Side-chain changes in a minibinder against a Rhizobacter DUF3168 protein

The target is a DUF3168 domain-containing protein from an unclassified Rhizobacter, possibly one domain of it.

Target sequence: MSIQVNTTHERILQRIDQALQALQAAGTDAAVRVHRGRVDAFGADELPAINIRRSTGQAEAFADMVSRGLMEFELDFHVRGDDWETAADRLHLQAHRAIAVDAGLNTLGRGLRCTRTEPRAEGGDETIGRLTATYQVQALTRGSDLALVS

Starting binder: SEKEEAEKAYEQAMADVEEALRVVLKELEEVEDNGGDEEELERLLKKGDVLLLQYVKAMIALQAAEDSN

Backbone model:
Amino acid sequence: MSIQVNTTHERILQRIDQALQALQAAGTDAAVRVHRGRVDAFGADELPAINIRRSTGQAEAFADMVSRGLMEFELDFHVRGDDWETAADRLHLQAHRAIAVDAGLNTLGRGLRCTRTEPRAEGGDETIGRLTATYQVQALTRGSDLALVS
Amino acid sequence: SEKEEAEKAYEQAMADVEEALRVVLKELEEVEDNGGDEEELERLLKKGDVLLLQYVKAMIALQAAEDSN
Repeated sequence: MSIQVNTTHERILQRIDQALQALQAAGTDAAVRVHRGRVDAFGADELPAINIRRSTGQAEAFADMVSRGLMEFELDFHVRGDDWETAADRLHLQAHRAIAVDAGLNTLGRGLRCTRTEPRAEGGDETIGRLTATYQVQALTRGSDLALVS
Repeated sequence: SEKEEAEKAYEQAMADVEEALRVVLKELEEVEDNGGDEEELERLLKKGDVLLLQYVKAMIALQAAEDSN
């Protein structure tokens, strides 16, 4: 095993990304594309897409999460169509099931749960939307070391 | 009916793969407890990744079957 240079939180994000890549690989005709930390708007030819990002929070809330080993991240589901909320909900369910069963993630954390969802129409075009799902997971740690869980 | 039979088959496939994933997780724990042999850990993680893809394929197929008439 290589020398571990990533925090447990970064390793968790890497496993989430890897688990969601299974959706991309399984869809031979699917256009689901998985991104991490995308900041630019998605063009219509890039949809549907999932964006993984680490949540930011108030300083007090962040400190409390760190002391309990809680990690927060967000999945943005970018979809199009008149029924975009339904499409986003279905993509969310697929993503949730994939990350919940990932063996690597289950060695790094416990109690994965979706705590909030927030749909939004993007750019005033009612045929394009985003569903943001906020997740919490209890990161497994060895004492106070942020870089190592096992 | 054919639709109901297909849905139950995909549900069973998902359950079978989920159980196999549970076994992989247990084996990973045992390897880590016994010294963390890097080659064995890598083998088990790759096995888990293959099972994950099978799980996702079954999940997508089930959703397609549920949506069909």

All structures and outcomes here are computed predictions, untested by experiment.

Round 1. For E18F, the model expects binding to rise. Glu18, on the binder's first helix, only grazes the target's Val101, whereas phenylalanine packs against it, probably a better match for that nonpolar side chain. The binder's Leu25 and Leu45 also gain contact with target Ala103. This variant becomes the current lead.

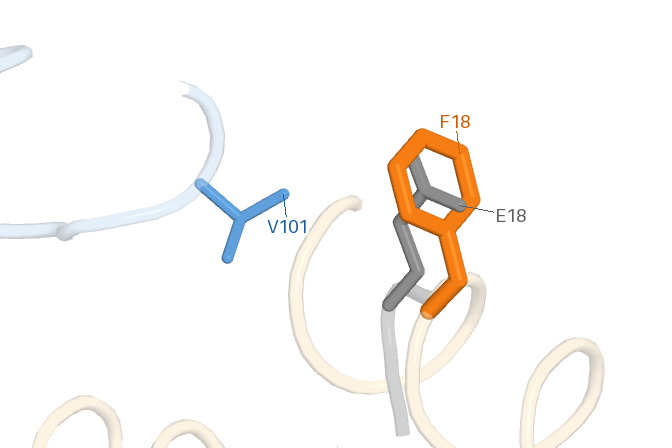
E18F beside target Val101, with the old side chain gray, the new one orange and target residues blue. Throughout, dashed lines are the polar contacts of just the one model drawn; a bond that most other predictions lack is treated as absent in the text.

Round 2. When L28Y and V56Y are introduced, predicted binding is greatly weakened, and both are dropped. In the current lead, Leu28 rests on target Thr107, and Val56, on the second helix, on target Ala22 and Leu23. The variant cannot be placed reliably on the target. Tyrosine may be too bulky at either site.

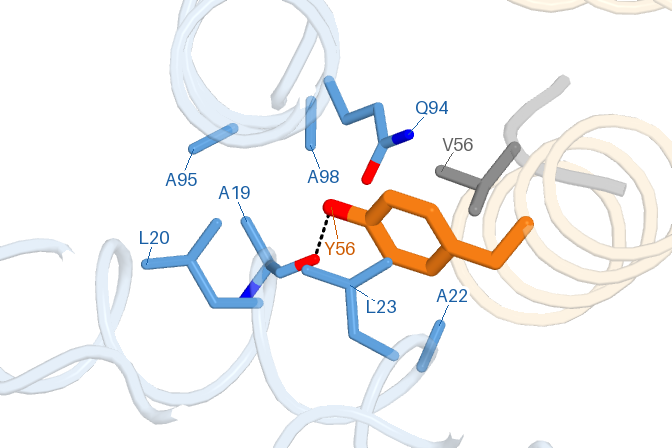
V56Y with target Ala22, Leu23 and Ala98.

Round 3. The variant with D49N and M59H is predicted to associate far less readily than the current lead, and is discarded. Asp49 forms a salt bridge with target Arg15, despite lying near the like-charged Asp102, while Met59 lies against target Gln94 and Arg97. No dependable complex emerges. Losing the charge or the flexible nonpolar chain could each be responsible.

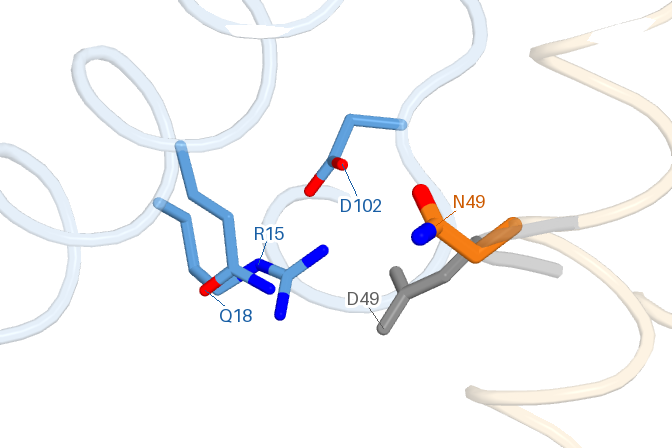
D49N overlaid on the earlier design's pose, with target Arg15, Gln18 and Asp102.

Round 4. For K57R, the model expects binding to hold. Lysine and arginine both lean on target Ala26, which offers no charge for either to pair with, so the two appear interchangeable. Lys57 stays.

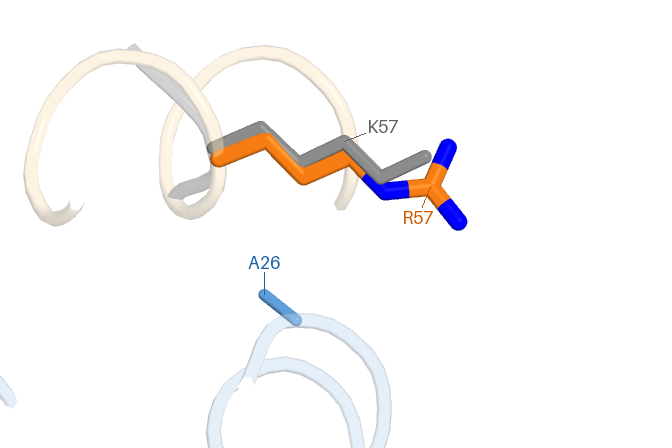
K57R next to target Ala26.

Round 5. With L21I and I60L introduced, predicted binding improves. Ile21 keeps leucine's contact with target Val101, while Leu60 retains target Ala26 and adds Gln94. Elsewhere, the binder's Glu38 gains a hydrogen bond to the backbone of target Ser2, and its Leu53 packs on Ala26. Moving a side-chain branch may refine the fit, though neither change is tested alone. Both enter the current lead.

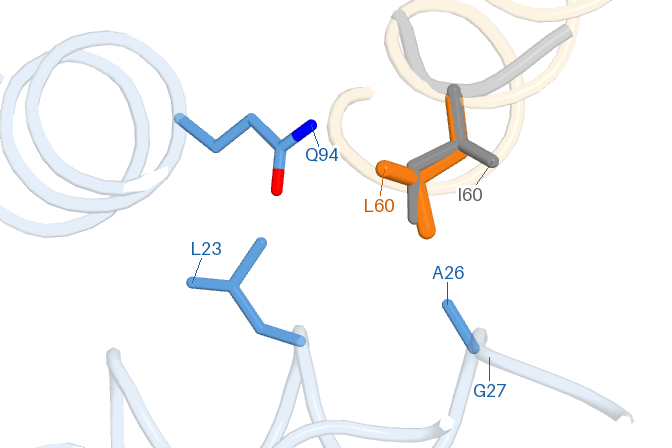
I60L among target Leu23, Ala26 and Gln94.

Round 6. Carrying L25Y, E38Y and L53W, the binder is expected to associate much less readily, so none is kept. Leu25 sits against target Ala103 and Asn106, Leu53 against target Ala22 and Ala26, and Glu38 hydrogen-bonds to the backbone of target Met1 and Ser2. The variant's placement is uncertain. Large rings plausibly crowd the close-fitting leucine sites, but the three effects cannot be separated.

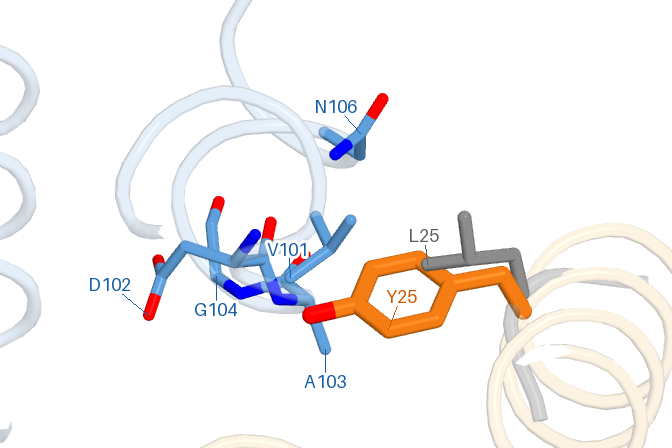
L25Y superimposed on the earlier design's pose, near target Ala103 and Asn106.

Round 7. For L52E with Q63A, the model expects binding to fall sharply, and the current lead stands. Leu52 nestles among target Ala19, Ala22 and Ala98, and Gln63 hydrogen-bonds to target Gln94. No convincing binding arrangement is found. Burying a carboxylate among methyl groups is generally costly, although the missing hydrogen bond might also contribute.

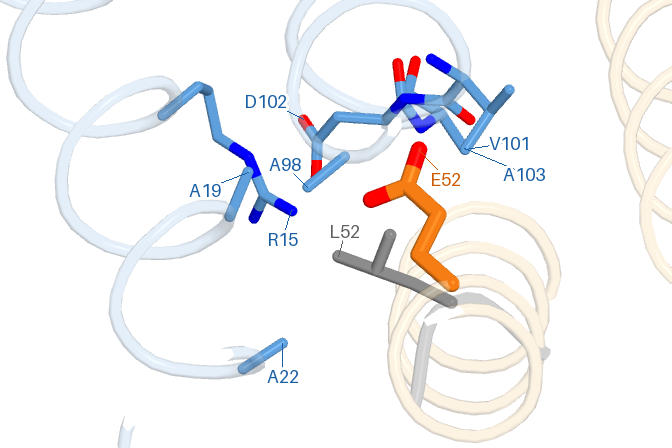
L52E laid onto the earlier design's pose, among target Ala19, Ala22 and Ala98.

Round 8. When L25V, E32I and A65V are introduced, predicted binding improves, and all three are carried forward. Val25 still meets target Ala103 and Asn106. Ile32 brushes target Thr107, as glutamate did, and now Arg142, while position 65 makes no lasting contact either way. The binder's Ile21, Val24 and Leu28 gain Ala103, as its Leu45 loses that contact and Glu38 loses its backbone hydrogen bonds. The first helix may settle more snugly, but no single change can take the credit.

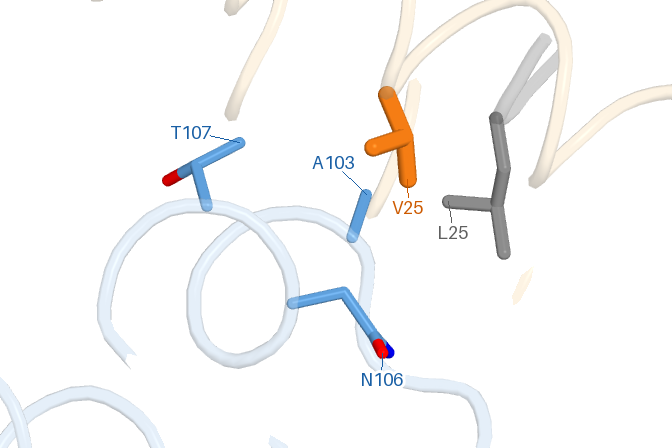
L25V facing target Ala103, Asn106 and Thr107.

Round 9. The V25T variant is predicted to associate about as readily as the current lead. Threonine, shaped much like valine, keeps the contacts with target Ala103 and Asn106, suggesting that the site tolerates a hydroxyl. Val25 remains.

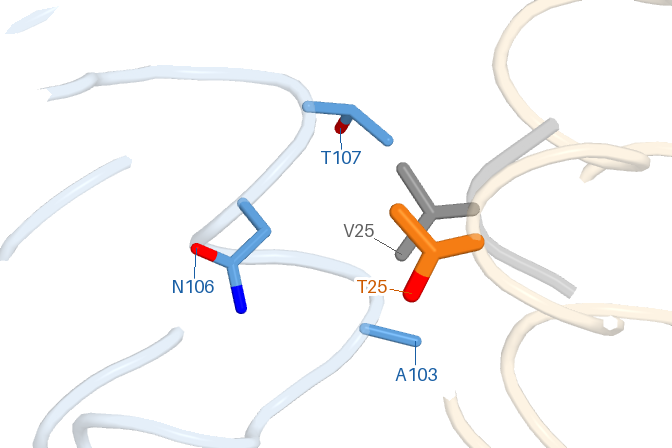
V25T alongside target Ala103, Asn106 and Thr107.

Round 10. For E38D, the model expects binding to stay level. Glu38 no longer has a steady partner, and aspartate merely skims target Val149, so shortening this acid probably matters little. It is not adopted.

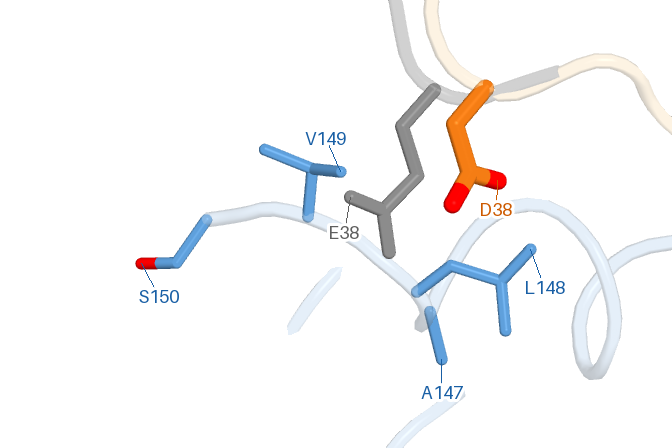
E38D near target Val149.

Round 11. Introducing F18E and Q63A leaves predicted binding essentially unchanged, and neither is retained. The restored Glu18 now packs on target Val101 as phenylalanine does, so the ring seems dispensable in this background. Ala63 gives up the hydrogen bond to target Gln94 and only grazes that residue and Arg90. This tolerance points to L52E as the likelier problem in round 7, although the accompanying residues differ.

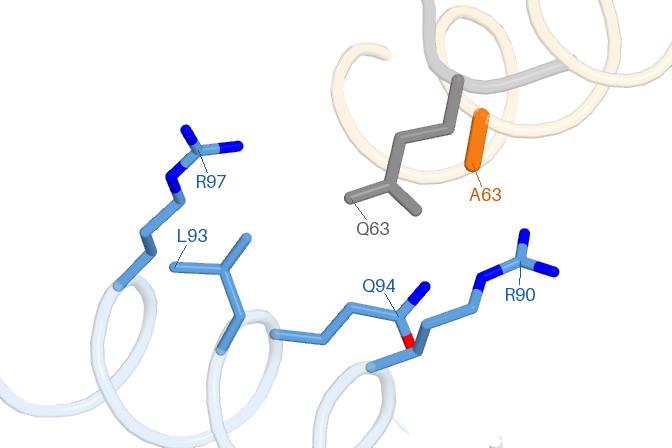
Q63A with target Arg90 and Gln94.

Round 12. With V25I and V56I, the binder is expected to associate about as readily as before, and both valines stay. Ile25 preserves the contacts with target Ala103 and Asn106. Ile56 keeps target Ala22 and Leu23 while trading Ala26 for Ala98. Each site apparently has room for one more carbon.

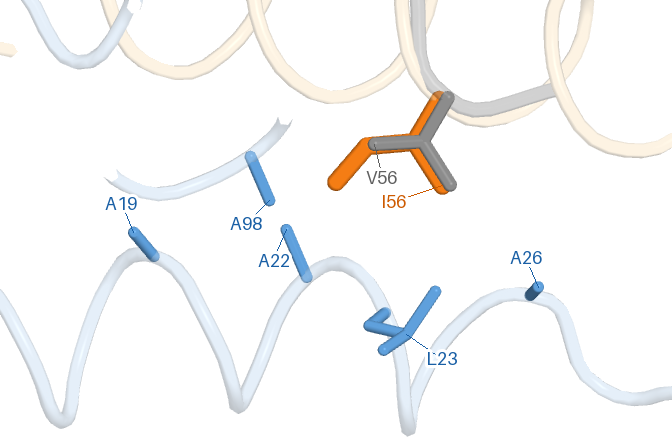
V56I surrounded by target Ala22, Leu23, Ala26 and Ala98.

Round 13. For G35F, L60F and D67R together, the model expects binding to hold, leaving the current lead in place. Loop position 35 has no persistent contact as either residue. Phe60 adds target Leu23 to leucine's partners, Ala26 and Gln94, while Arg67 turns a salt bridge with target Arg90 into a meeting of like charges. Extra packing may offset the repulsion, or both effects may be small.

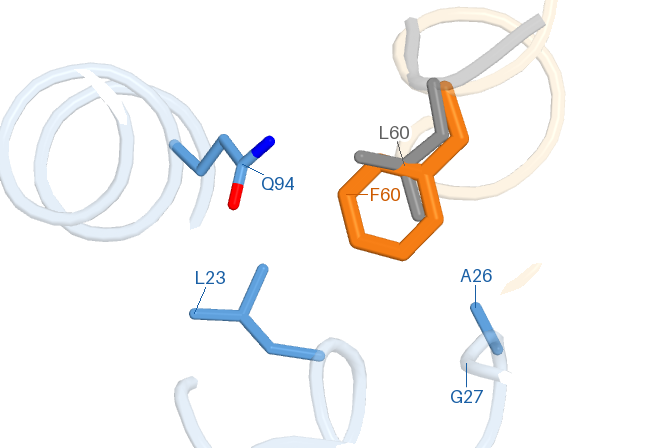
L60F against target Leu23, Ala26 and Gln94.

Round 14. When L45M is introduced, predicted binding barely moves. Methionine packs on target Arg15 and Gly104, which leucine only brushes, but the binder's Val24 loses target Ala103 and its Asp49 loses target Gln18. The shifts may cancel, and Leu45 stays.

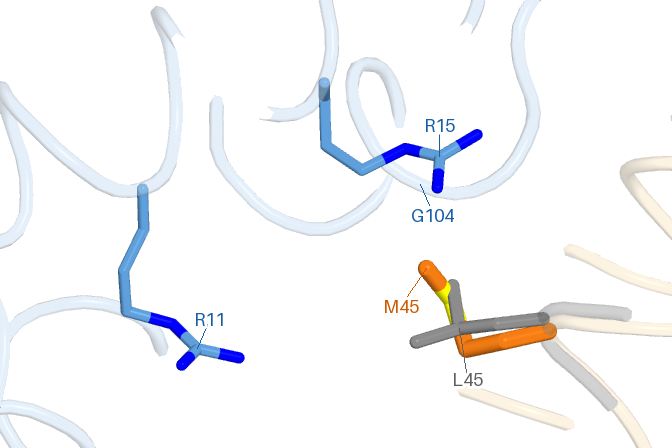
L45M beside target Arg15 and Gly104.

Round 15. The variant with E29L and L45H is predicted to associate as readily as the current lead, and is set aside. Leu29 exchanges glutamate's packing and salt bridge with target Arg142 for contact with Thr107. His45 just reaches target Gly104 and no longer meets Arg15. The salt bridge thus appears replaceable.

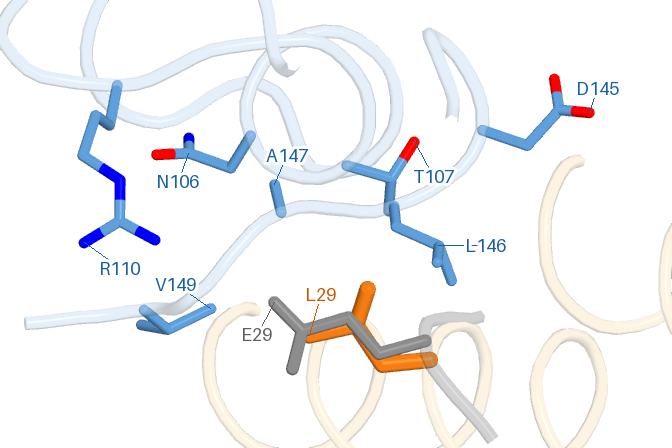
E29L near target Asn106, Thr107 and Arg110.

Round 16. For I21F, E29I and E38S, the model expects binding to fall steeply, and all are rejected. Ile21 fits against target Val101 and Ala103, Glu29 pairs with target Arg142, and Glu38 lacks a steady partner. The variant has no reliable position on the target. Since positions 29 and 38 tolerate other changes, crowding by Phe21 is a reasonable but unconfirmed suspect.

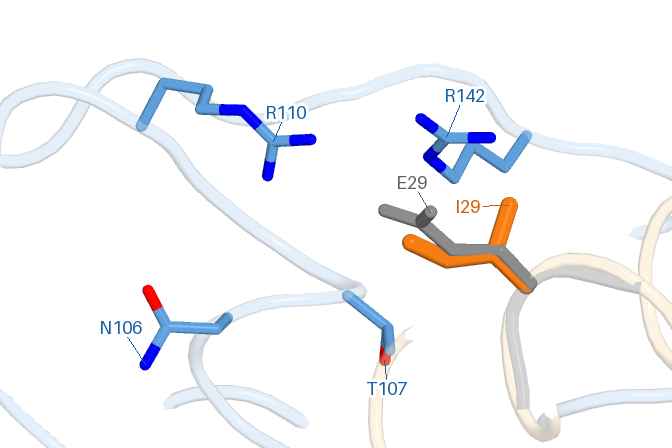
E29I placed on the earlier design's pose, with target Thr107 and Arg142.

The best design is the lead from round 8, combining E18F, L21I, L25V, E32I, I60L and A65V. It has a confidently modelled interface and is predicted to bind far better than the starting binder.

Final binder: SEKEEAEKAYEQAMADVFEAIRVVVKELEEVIDNGGDEEELERLLKKGDVLLLQYVKAMLALQAVEDSN

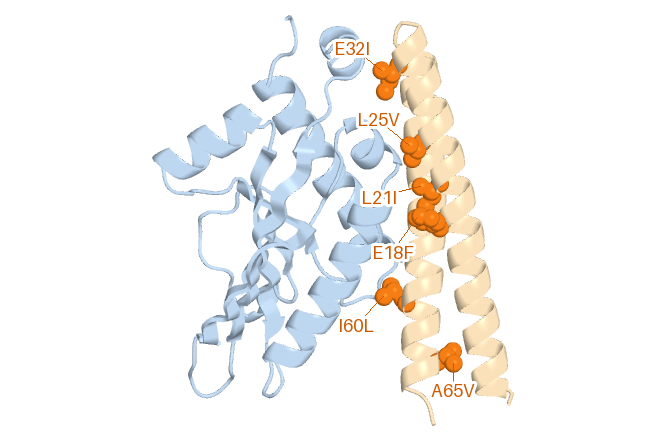
The final complex, with the target pale blue, the binder pale orange and side chains that differ from the start as orange spheres.

Against this target, the predictions favor compact, largely nonpolar side chains on both binder helices. On the first, Ile21, Val24, Val25 and Leu28 surround target Ala103, with Phe18 on Val101. Position 25 also accepts threonine or isoleucine. On the second, Leu52, Leu53, Val56 and Leu60 cover the alanine-rich surface around target Ala22 and Ala26, and Tyr55 meets Val101. Position 56 has room for isoleucine, and position 60 for phenylalanine.

Asp49, paired with target Arg15, and Met59, against target Gln94 and Arg97, are worth keeping, since replacing them together sharply weakens predicted binding. The polar contacts of binder positions 29, 63 and 67 look more negotiable. The predictions argue against a charge at position 52 and aromatic rings at 21, 25, 28, 53 and 56, though each of these warnings comes from changes made in combination.